The starting design was an 86-residue minibinder against a DUF559 domain-containing protein from Plesiomonas shigelloides. Everything said here about structures and binding comes from computational predictions, not measurements.

Target sequence: MLVMSEIEARRLLGGQSAIKAKPTSDAKNKKAQERKLRSEVFAQLVGLPKPVSEYVFHPTRKWRLDFAWPEYRLALEIHGGVYSGGRHTRGAGFTEDREKMNEAALLGWTVIEATAEQVRSGKLRGWVERALQRRRIGG

Starting binder sequence: QSLYERKLKKAEELEIDLAELEEKRKKLKEIIEEHEKTGKGIKSAEEIEEIEDALDMAEFYIFYDKATLAAVKEAIAALEEFRAQQ

Structure prediction before any mutation:
């Protein structure tokens, strides 16, 4: 078992390796995954009423719903991979997500949540079609 | 209003939306290009990322509206061909 000294660890973290590239690389990979998933959602929804992406629904908080039909108070929250669980499944991130969902519900929103797998299988589209049909007004 | 007239109106609305989206895309690209070329308009990394995200969203909406418009135009053309054969 190798144990590095605190000084050596701080020196390495302080700027030896590609520390600048790591945060940029990780951010670009995560952004690429999110973009790919958004593309898949848009493809699944073609033909339905056009959703608004990244919709700010709360009067005083900057929370965003991934996709929304505000005229129907209907929204989607799409959850990426099962391995991206840190911020969104534990600690403060998890608590804030619960607050966000509760506040959406109190404001009259119906939020459908789906995983990437449920998007790709077509389950998400089926849920959205059912929700839109029940909210349709007139002909 | 007839089905034909509703399709015409829908196509017109989509073309207006697309023109607005194309203008937004153009403005967003110009902001990014101006920053890259001159360094002017001091933009934080967060602001640049927001602009890039907005550009991605504009491109997704353009794709969505173009697909819908194509389907609407196809329906209009079919209705016009049917009427011309009467």
């Amino acid at each position: 078992m190798l144990v590095m000294s605190e000084i050596e660890a701080r020196r390495l973290l302080g700027g030896q390796s590609a520390i600048k590239a790591k945060p940029t690389s990780d951010a670009k990979n995560k952004k690429a995954q999110e973009r790919k998933l958004r593309s898949e959602v848009f493809a699944q929804l073609v033909g339905l009423p056009k959703p608004v992406s990244e919709y700010v629904f709360h009067p005083t908080r900057k929370w965003r719903l991934d996709f929304a039909w505000p005229e129907y108070r209907l929204a989607l929250e799409i959850h990426g991979g099962v391995y991206s669980g840190g911020r969104h499944t534990r600690g403060a991130g998890f608590t804030e997500d619960r607050e966000k969902m509760n506040e959406a519900a109190l404001l009259g929103w119906t939020v459908i949540e789906a995983t990437a797998e449920q998007v790709r299988s077509g389950k998400l589209r089926g849920w959205v079609e059912r929700a839109l049909q029940r909210r349709r007004i007139g002909g | 209003q007839s089905l034909y007239e509703r399709k015409l109106k829908k196509a017109e609305e989509l073309e207006i939306d697309l023109a607005e989206l194309e203008e937004k895309r153009k403005k967003l690209k110009e902001i990014i290009e101006e920053h890259e070329k001159t360094g002017k308009g001091i933009k934080s990394a967060e602001e640049i990322e927001e602009i890039e995200d907005a550009l991605d969203m504009a491109e997704f909406y353009i794709f969505y509206d173009k697909a819908t418009l194509a389907a609407v135009k196809e329906a209009i053309a079919a209705l016009e061909e049917f009427r011309a054969q009467q």

The binder laid its second helix against a target helix and the loop following it. Binder F60, Y61 and Y64 gathered around target F42, and both tyrosines hydrogen-bonded to the loop's backbone. Acidic binder residues flanked this core: E52 and D53 paired with target K31, D56 with target R35, and D17 and D65 with target K50. Each mutant below was compared with its parent, the best design up to that point. All substitutions are in the binder.

The first mutant combined D17->L in helix 1 with F63->Y in helix 2. D17 had formed a salt bridge with target K50, and F63 had grazed target V46. This variant was predicted to be a weaker binder than the parent, and it could not be placed reliably on the target. Leucine cannot pair with lysine, which may explain the loss, though the tyrosine could also have contributed.

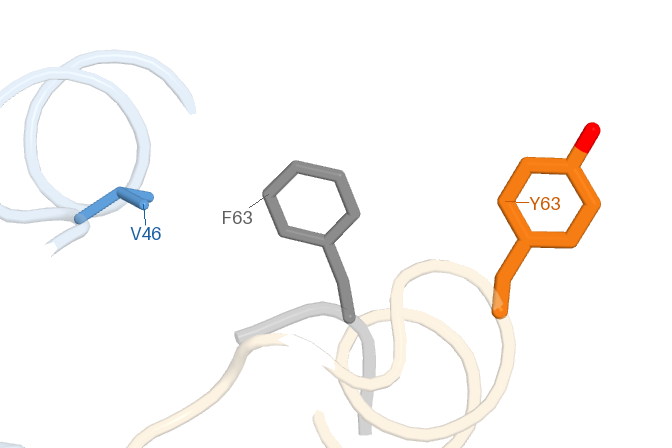
F63->Y overlaid on the parent's pose near target V46, with the old side chain gray, the new one orange and the target blue. Only one of the repeated predictions is pictured each time, with dashes for its possible hydrogen bonds; a bond that most other predictions lack is treated as absent in the text.

E52->Y and D65->K replaced acids in helix 2 that had paired with target K31 and K50, respectively. The predicted binding outlook was negative, and no dependable pose emerged. Both charge pairs were given up, and the new lysine may have repelled target K50, but the effects could not be separated.

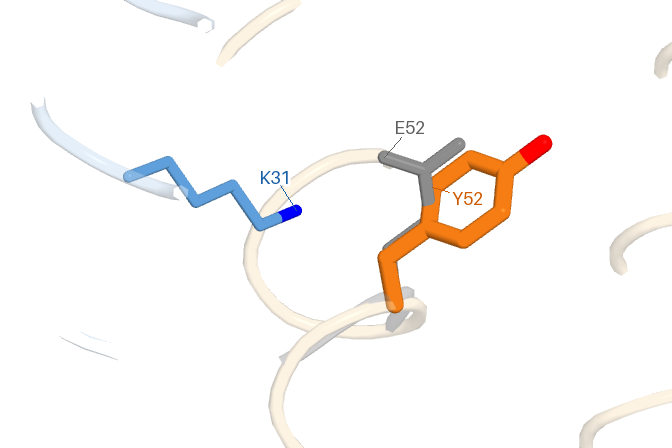
E52->Y overlaid on the parent's pose, with target K31.

D56->R changed a helix 2 residue that had rested against target R35 and formed a salt bridge with it. With arginine there, predicted affinity fell, and the binder's position became uncertain. Putting a positive charge beside the target's arginine probably turned attraction into repulsion.

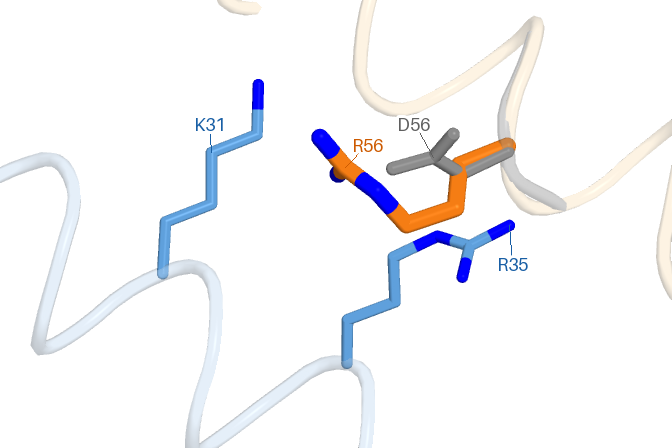
D56->R overlaid on the parent's pose, with target K31 and R35.

R25->Q altered a helix 1 position with no lasting target contact. There was reason to expect binding to be neither stronger nor weaker, so the parent stayed. The glutamine also remained clear of the target. Elsewhere, binder E49 gained a salt bridge with target K31, to no evident benefit.

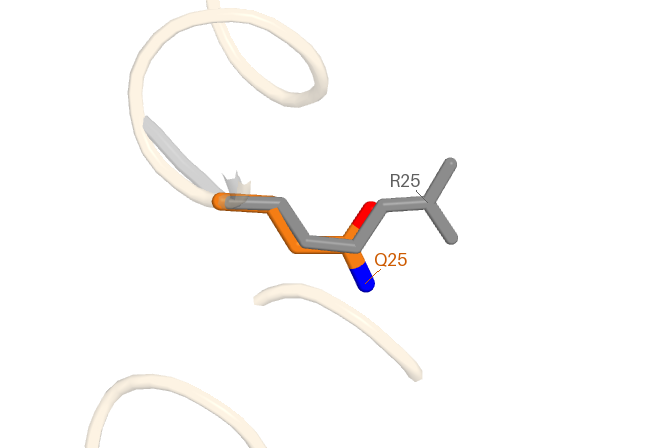
R25->Q, with no target residue near enough to draw.

D17->P put proline in place of the helix 1 aspartate that paired with target K50. The substitution impaired predicted binding and left no reliable pose. Proline both removes the charge and tends to disrupt helices, and either could account for the result.

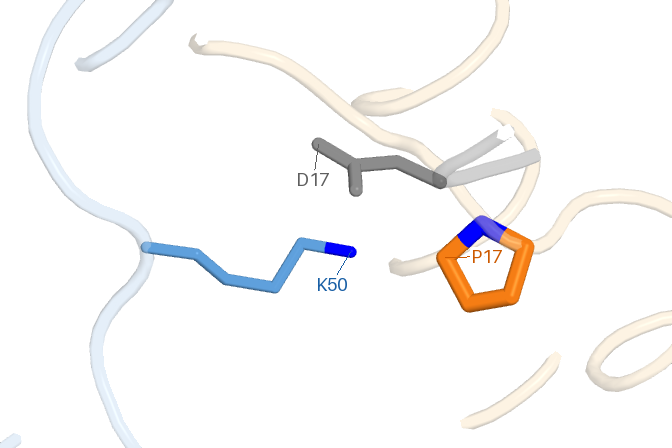
D17->P with target K50.

Y61->V changed a central tyrosine that had packed against target F42 and K50 and hydrogen-bonded to the backbone of target P51 and S53. The variant was computed to bind more weakly than the parent, with no settled placement. Valine is probably too short to fill that space, and it has no hydroxyl to offer the loop.

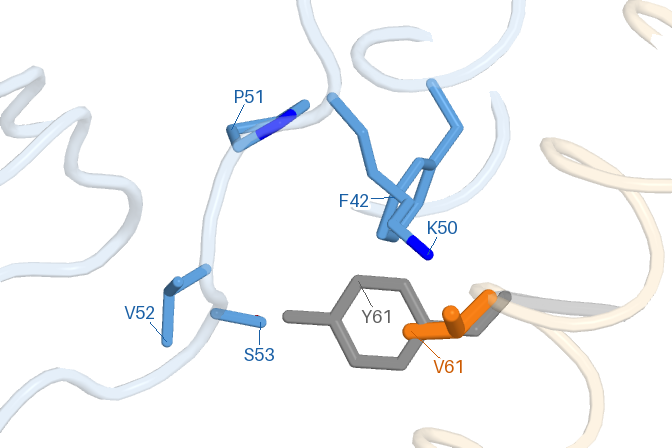
Y61->V overlaid on the parent's pose, with target F42, K50, P51 and S53.

M57->R was paired with F63->I, both in helix 2. M57 had lain against target S53, and F63 had brushed target V46. The predicted outlook for binding was neutral, and neither was kept. In a shifted pose, the arginine only skimmed target S53 and E54, while the isoleucine made no consistent contact. Neither original side chain seemed essential.

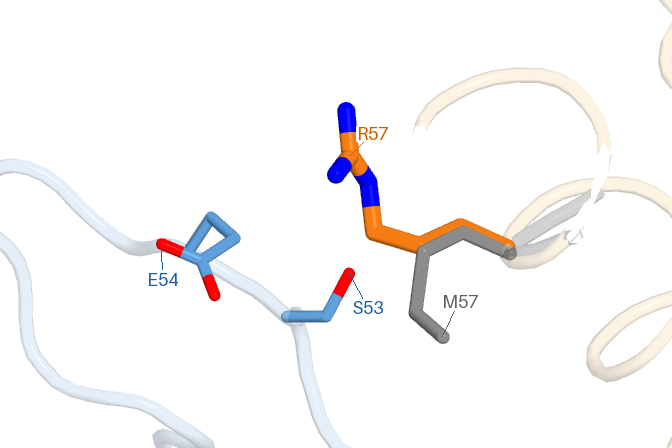
M57->R with target S53 and E54.

A58->T added a small branched side chain at a helix 2 position that had made no regular contact with the target. Predicted affinity rose, and this mutant became the parent. The threonine made no regular contact either. Binder E49 paired with target K31, and Y61 lost its hydrogen bond to the backbone of target P51. The same E49 pairing had brought no gain with R25->Q, so the contacts did not explain the improvement.

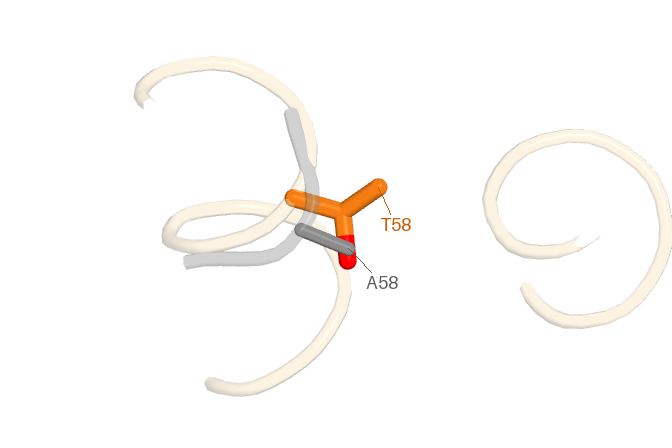
A58->T, with no target residue near enough to draw.

D53->N and F63->Y came next. In the new parent, D53 paired with target K31 and F63 leaned on target A43. There was reason to expect weaker binding from this pair. The pose moved, and the tyrosine reached target V46 as well as A43, but both the asparagine and binder E49 lost hold of target K31. Losing those salt bridges plausibly outweighed the extra packing, although neither substitution was tested alone.

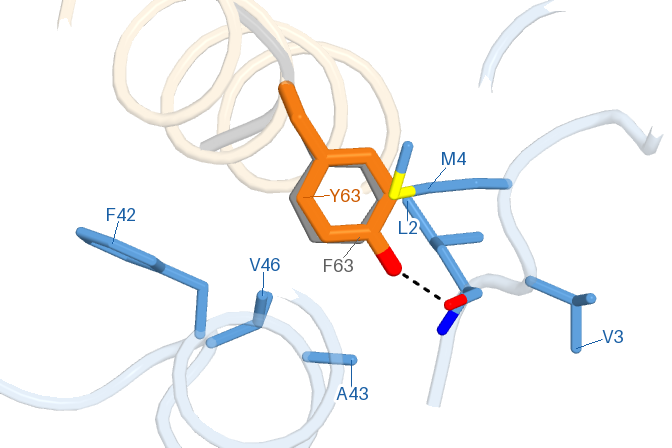
F63->Y with target residues including F42, A43 and V46.

Y64->W enlarged a core aromatic that had packed against target F42, L45, V46, K50 and P51 and hydrogen-bonded to the backbone of target L45, L48 and P49. In this parent, it impaired predicted binding. The tryptophan kept the same packing partners in a shifted pose but bonded only to target L48, while binder Y61 regained its bond to target P51. The larger ring may have fitted less well in these surroundings.

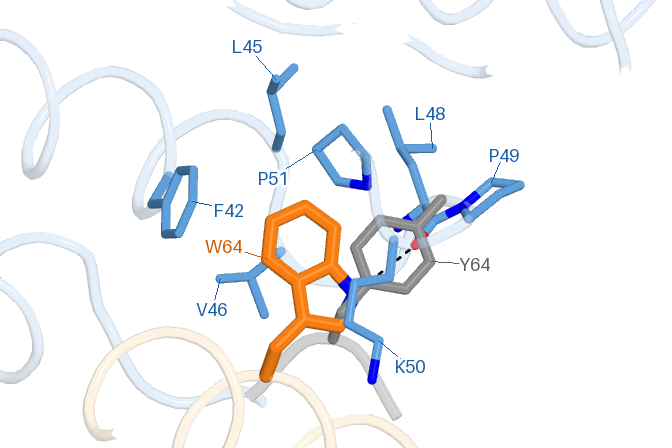
Y64->W with target F42, L45, V46 and loop residues L48 to P51.

K10->Q removed a positive charge from a helix 1 position with no persistent target contact. The variant was predicted to bind about as well as the parent and was set aside. The pose shifted and binder D65 packed against target K50, but the glutamine stayed off the interface, which probably explains the small effect.

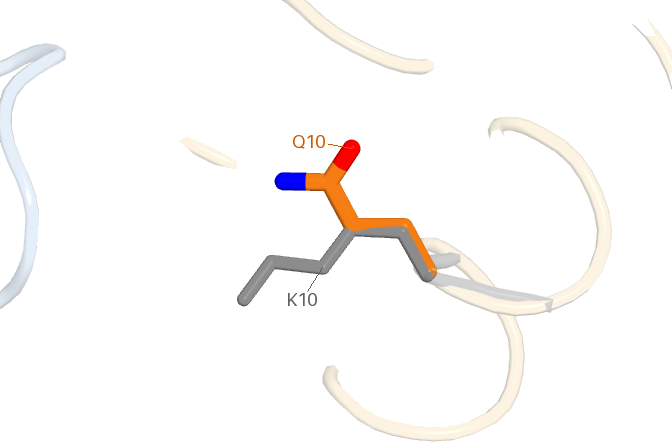
K10->Q, with no target residue near enough to draw.

E49->R and F63->D changed helix 2 residues that had paired with target K31 and packed on target A43, respectively. The predicted binding outlook was strongly negative, and no trustworthy pose was found. Arginine would face a like charge, and aspartate would bring a charge to a nonpolar patch. Either or both could have been responsible.

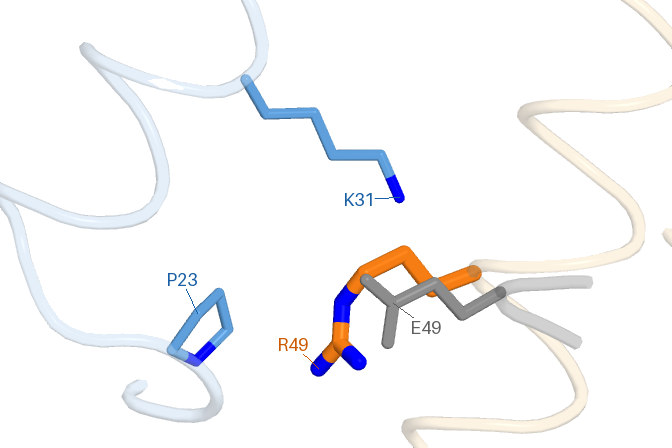
E49->R overlaid on the parent's pose, with target P23 and K31.

K40->A, in a binder loop without stable target contact, was combined with Y61->V. Y61 had been packing against target F42 and K50 and bonding to the backbone of target S53. Predicted affinity fell sharply, and the binder had no well-defined position. The valine was the likelier cause, since it had already been unfavorable alone.

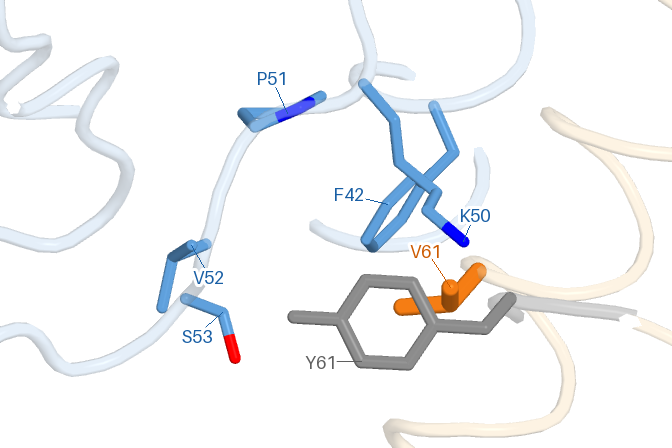
Y61->V overlaid on the parent's pose, with target F42, K50, P51 and S53.

K10->Q returned alongside A71->V in helix 2. Neither original residue had consistently touched the target. There was reason to expect stronger binding, and both were carried forward. The glutamine grazed target G47, while the valine made no lasting contact. As the pose shifted, binder T68 settled against target G47 and hydrogen-bonded to its backbone, though M57 left target F42 and Y64 lost its bond to target P49. Since K10->Q alone had been neutral, the valine probably mattered, by itself or with the glutamine, perhaps by reseating the helix.

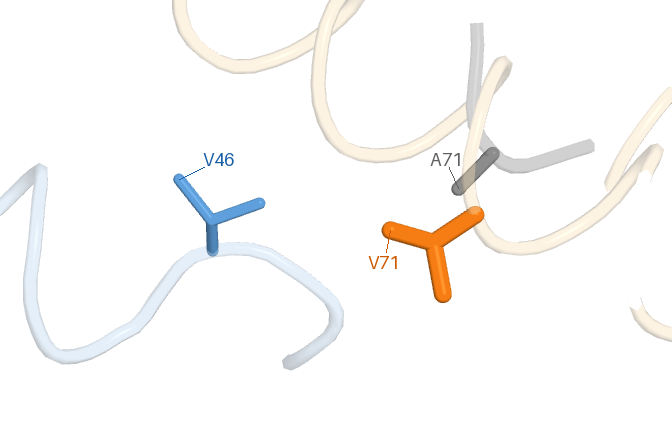
A71->V with target V46.

E20->K, at a helix 1 position without regular target contact, was tried with Y64->W. Y64 still sat among target F42, L45, V46, K50 and P51, bonding to the backbone of L45 and L48. Together the substitutions severely impaired predicted binding. The tryptophan kept the packing but neither bond, and binder T68 lost target G47, although Y61 regained target P51. The lysine made no steady contact. A poorer fit along the loop may have been the cause, possibly compounded by added positive charge on a binder facing a basic site.

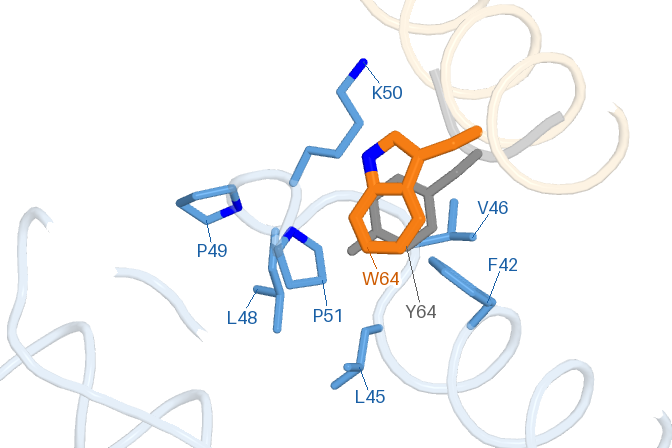
Y64->W with target F42, L45, V46 and loop residues L48 to P51.

Y61->R and A67->S replaced the tyrosine lying against target F42 and K50 and the alanine resting on target V46. This variant was predicted to be a far weaker binder than the parent and lacked a reliable pose. Arginine beside target K50 would risk repulsion while giving up aromatic packing, and serine would suit V46 less well. Their separate contributions were unknown.

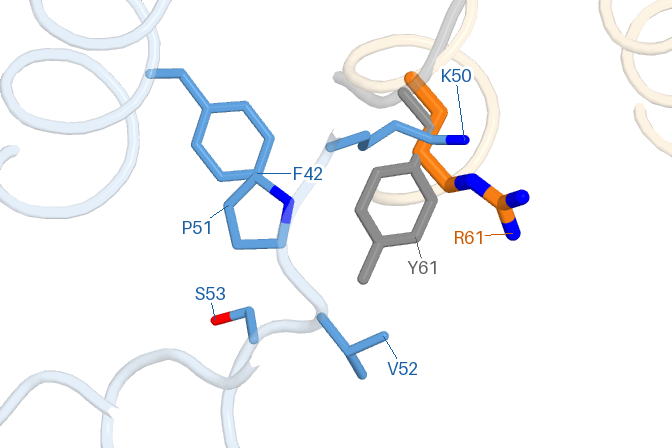
Y61->R overlaid on the parent's pose, with target F42, K50, P51 and S53.

Y64->W was then combined with D65->A. Y64 had occupied the patch between target F42 and the loop, and D65 had packed against target K50 and formed a salt bridge with it. The predicted binding outlook was strongly positive, and this mutant became the parent. The tryptophan added target P49 to the tyrosine's packing partners and kept the backbone bond to target L45, while the alanine made no steady contact. Binder M57 returned to target F42, and Y61 gained hydrogen bonds to target P51 and S53, though D56 lost a salt bridge with target R38. Tryptophan had fared poorly whenever D65 was present, so a smaller neighbor may have let it settle. D65->A was never tested alone, however.

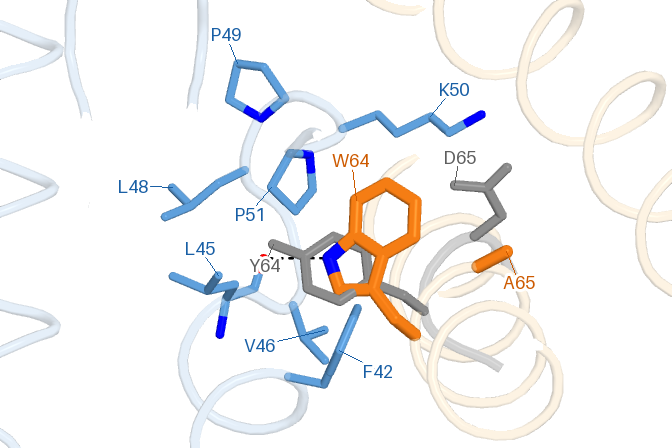
Y64->W and D65->A with target F42, L45, V46 and loop residues L48 to P51.

D17->E lengthened the acid paired with target K50, and T68->R replaced the threonine that packed and hydrogen-bonded at target G47. With both in the binder, predicted affinity dropped steeply, and no dependable pose remained. Glutamate preserves the charge, so a bulky arginine crowding the loop seemed the likelier cause, though it was not isolated.

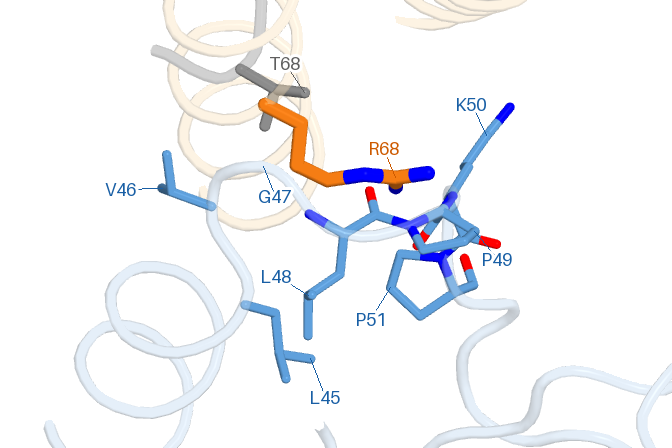
T68->R overlaid on the parent's pose, with target residues L45 to P51.

The best design overall was the Y64->W, D65->A mutant, which also carried A58->T, K10->Q and A71->V. It was predicted to bind far better than the starting design, with a confidently modelled interface.

Final binder sequence: QSLYERKLKQAEELEIDLAELEEKRKKLKEIIEEHEKTGKGIKSAEEIEEIEDALDMTEFYIFWAKATLAVVKEAIAALEEFRAQQ

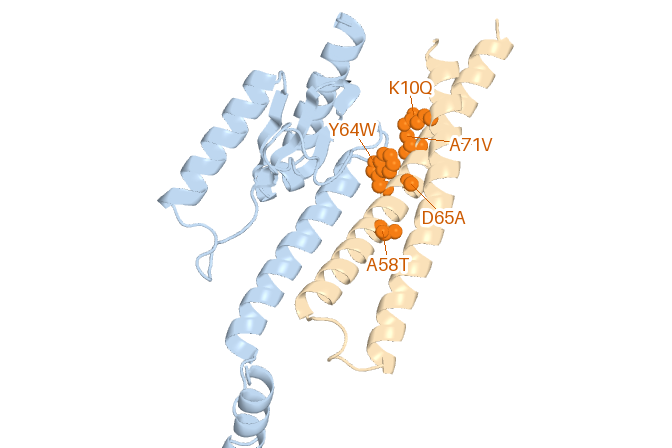
The final complex, with the target pale blue, the binder pale orange and side chains that differ from the start as orange spheres.

For this target, the predictions favored an aromatic core around target F42, flanked by acids. Binder F60 covered the target helix from R35 to F42, and Y61 supplied both a ring and hydrogen bonds to target P51 and S53. Tryptophan at binder position 64 filled the patch from target L45 to P51, but was favored only with alanine at 65. Compact A67 and T68 suited target V46 and G47, while M57 and F63 added packing that appeared more replaceable. Binder D17 met target K50, E49 and D53 met target K31, and D56 met target R35. The predictions argued against removing or reversing those charges, placing proline at 17 or shrinking Y61, and, less directly, against a charged residue at 61, 63 or 68. They also favored threonine at 58 and, alongside Q10, valine at 71, although neither touched the target consistently.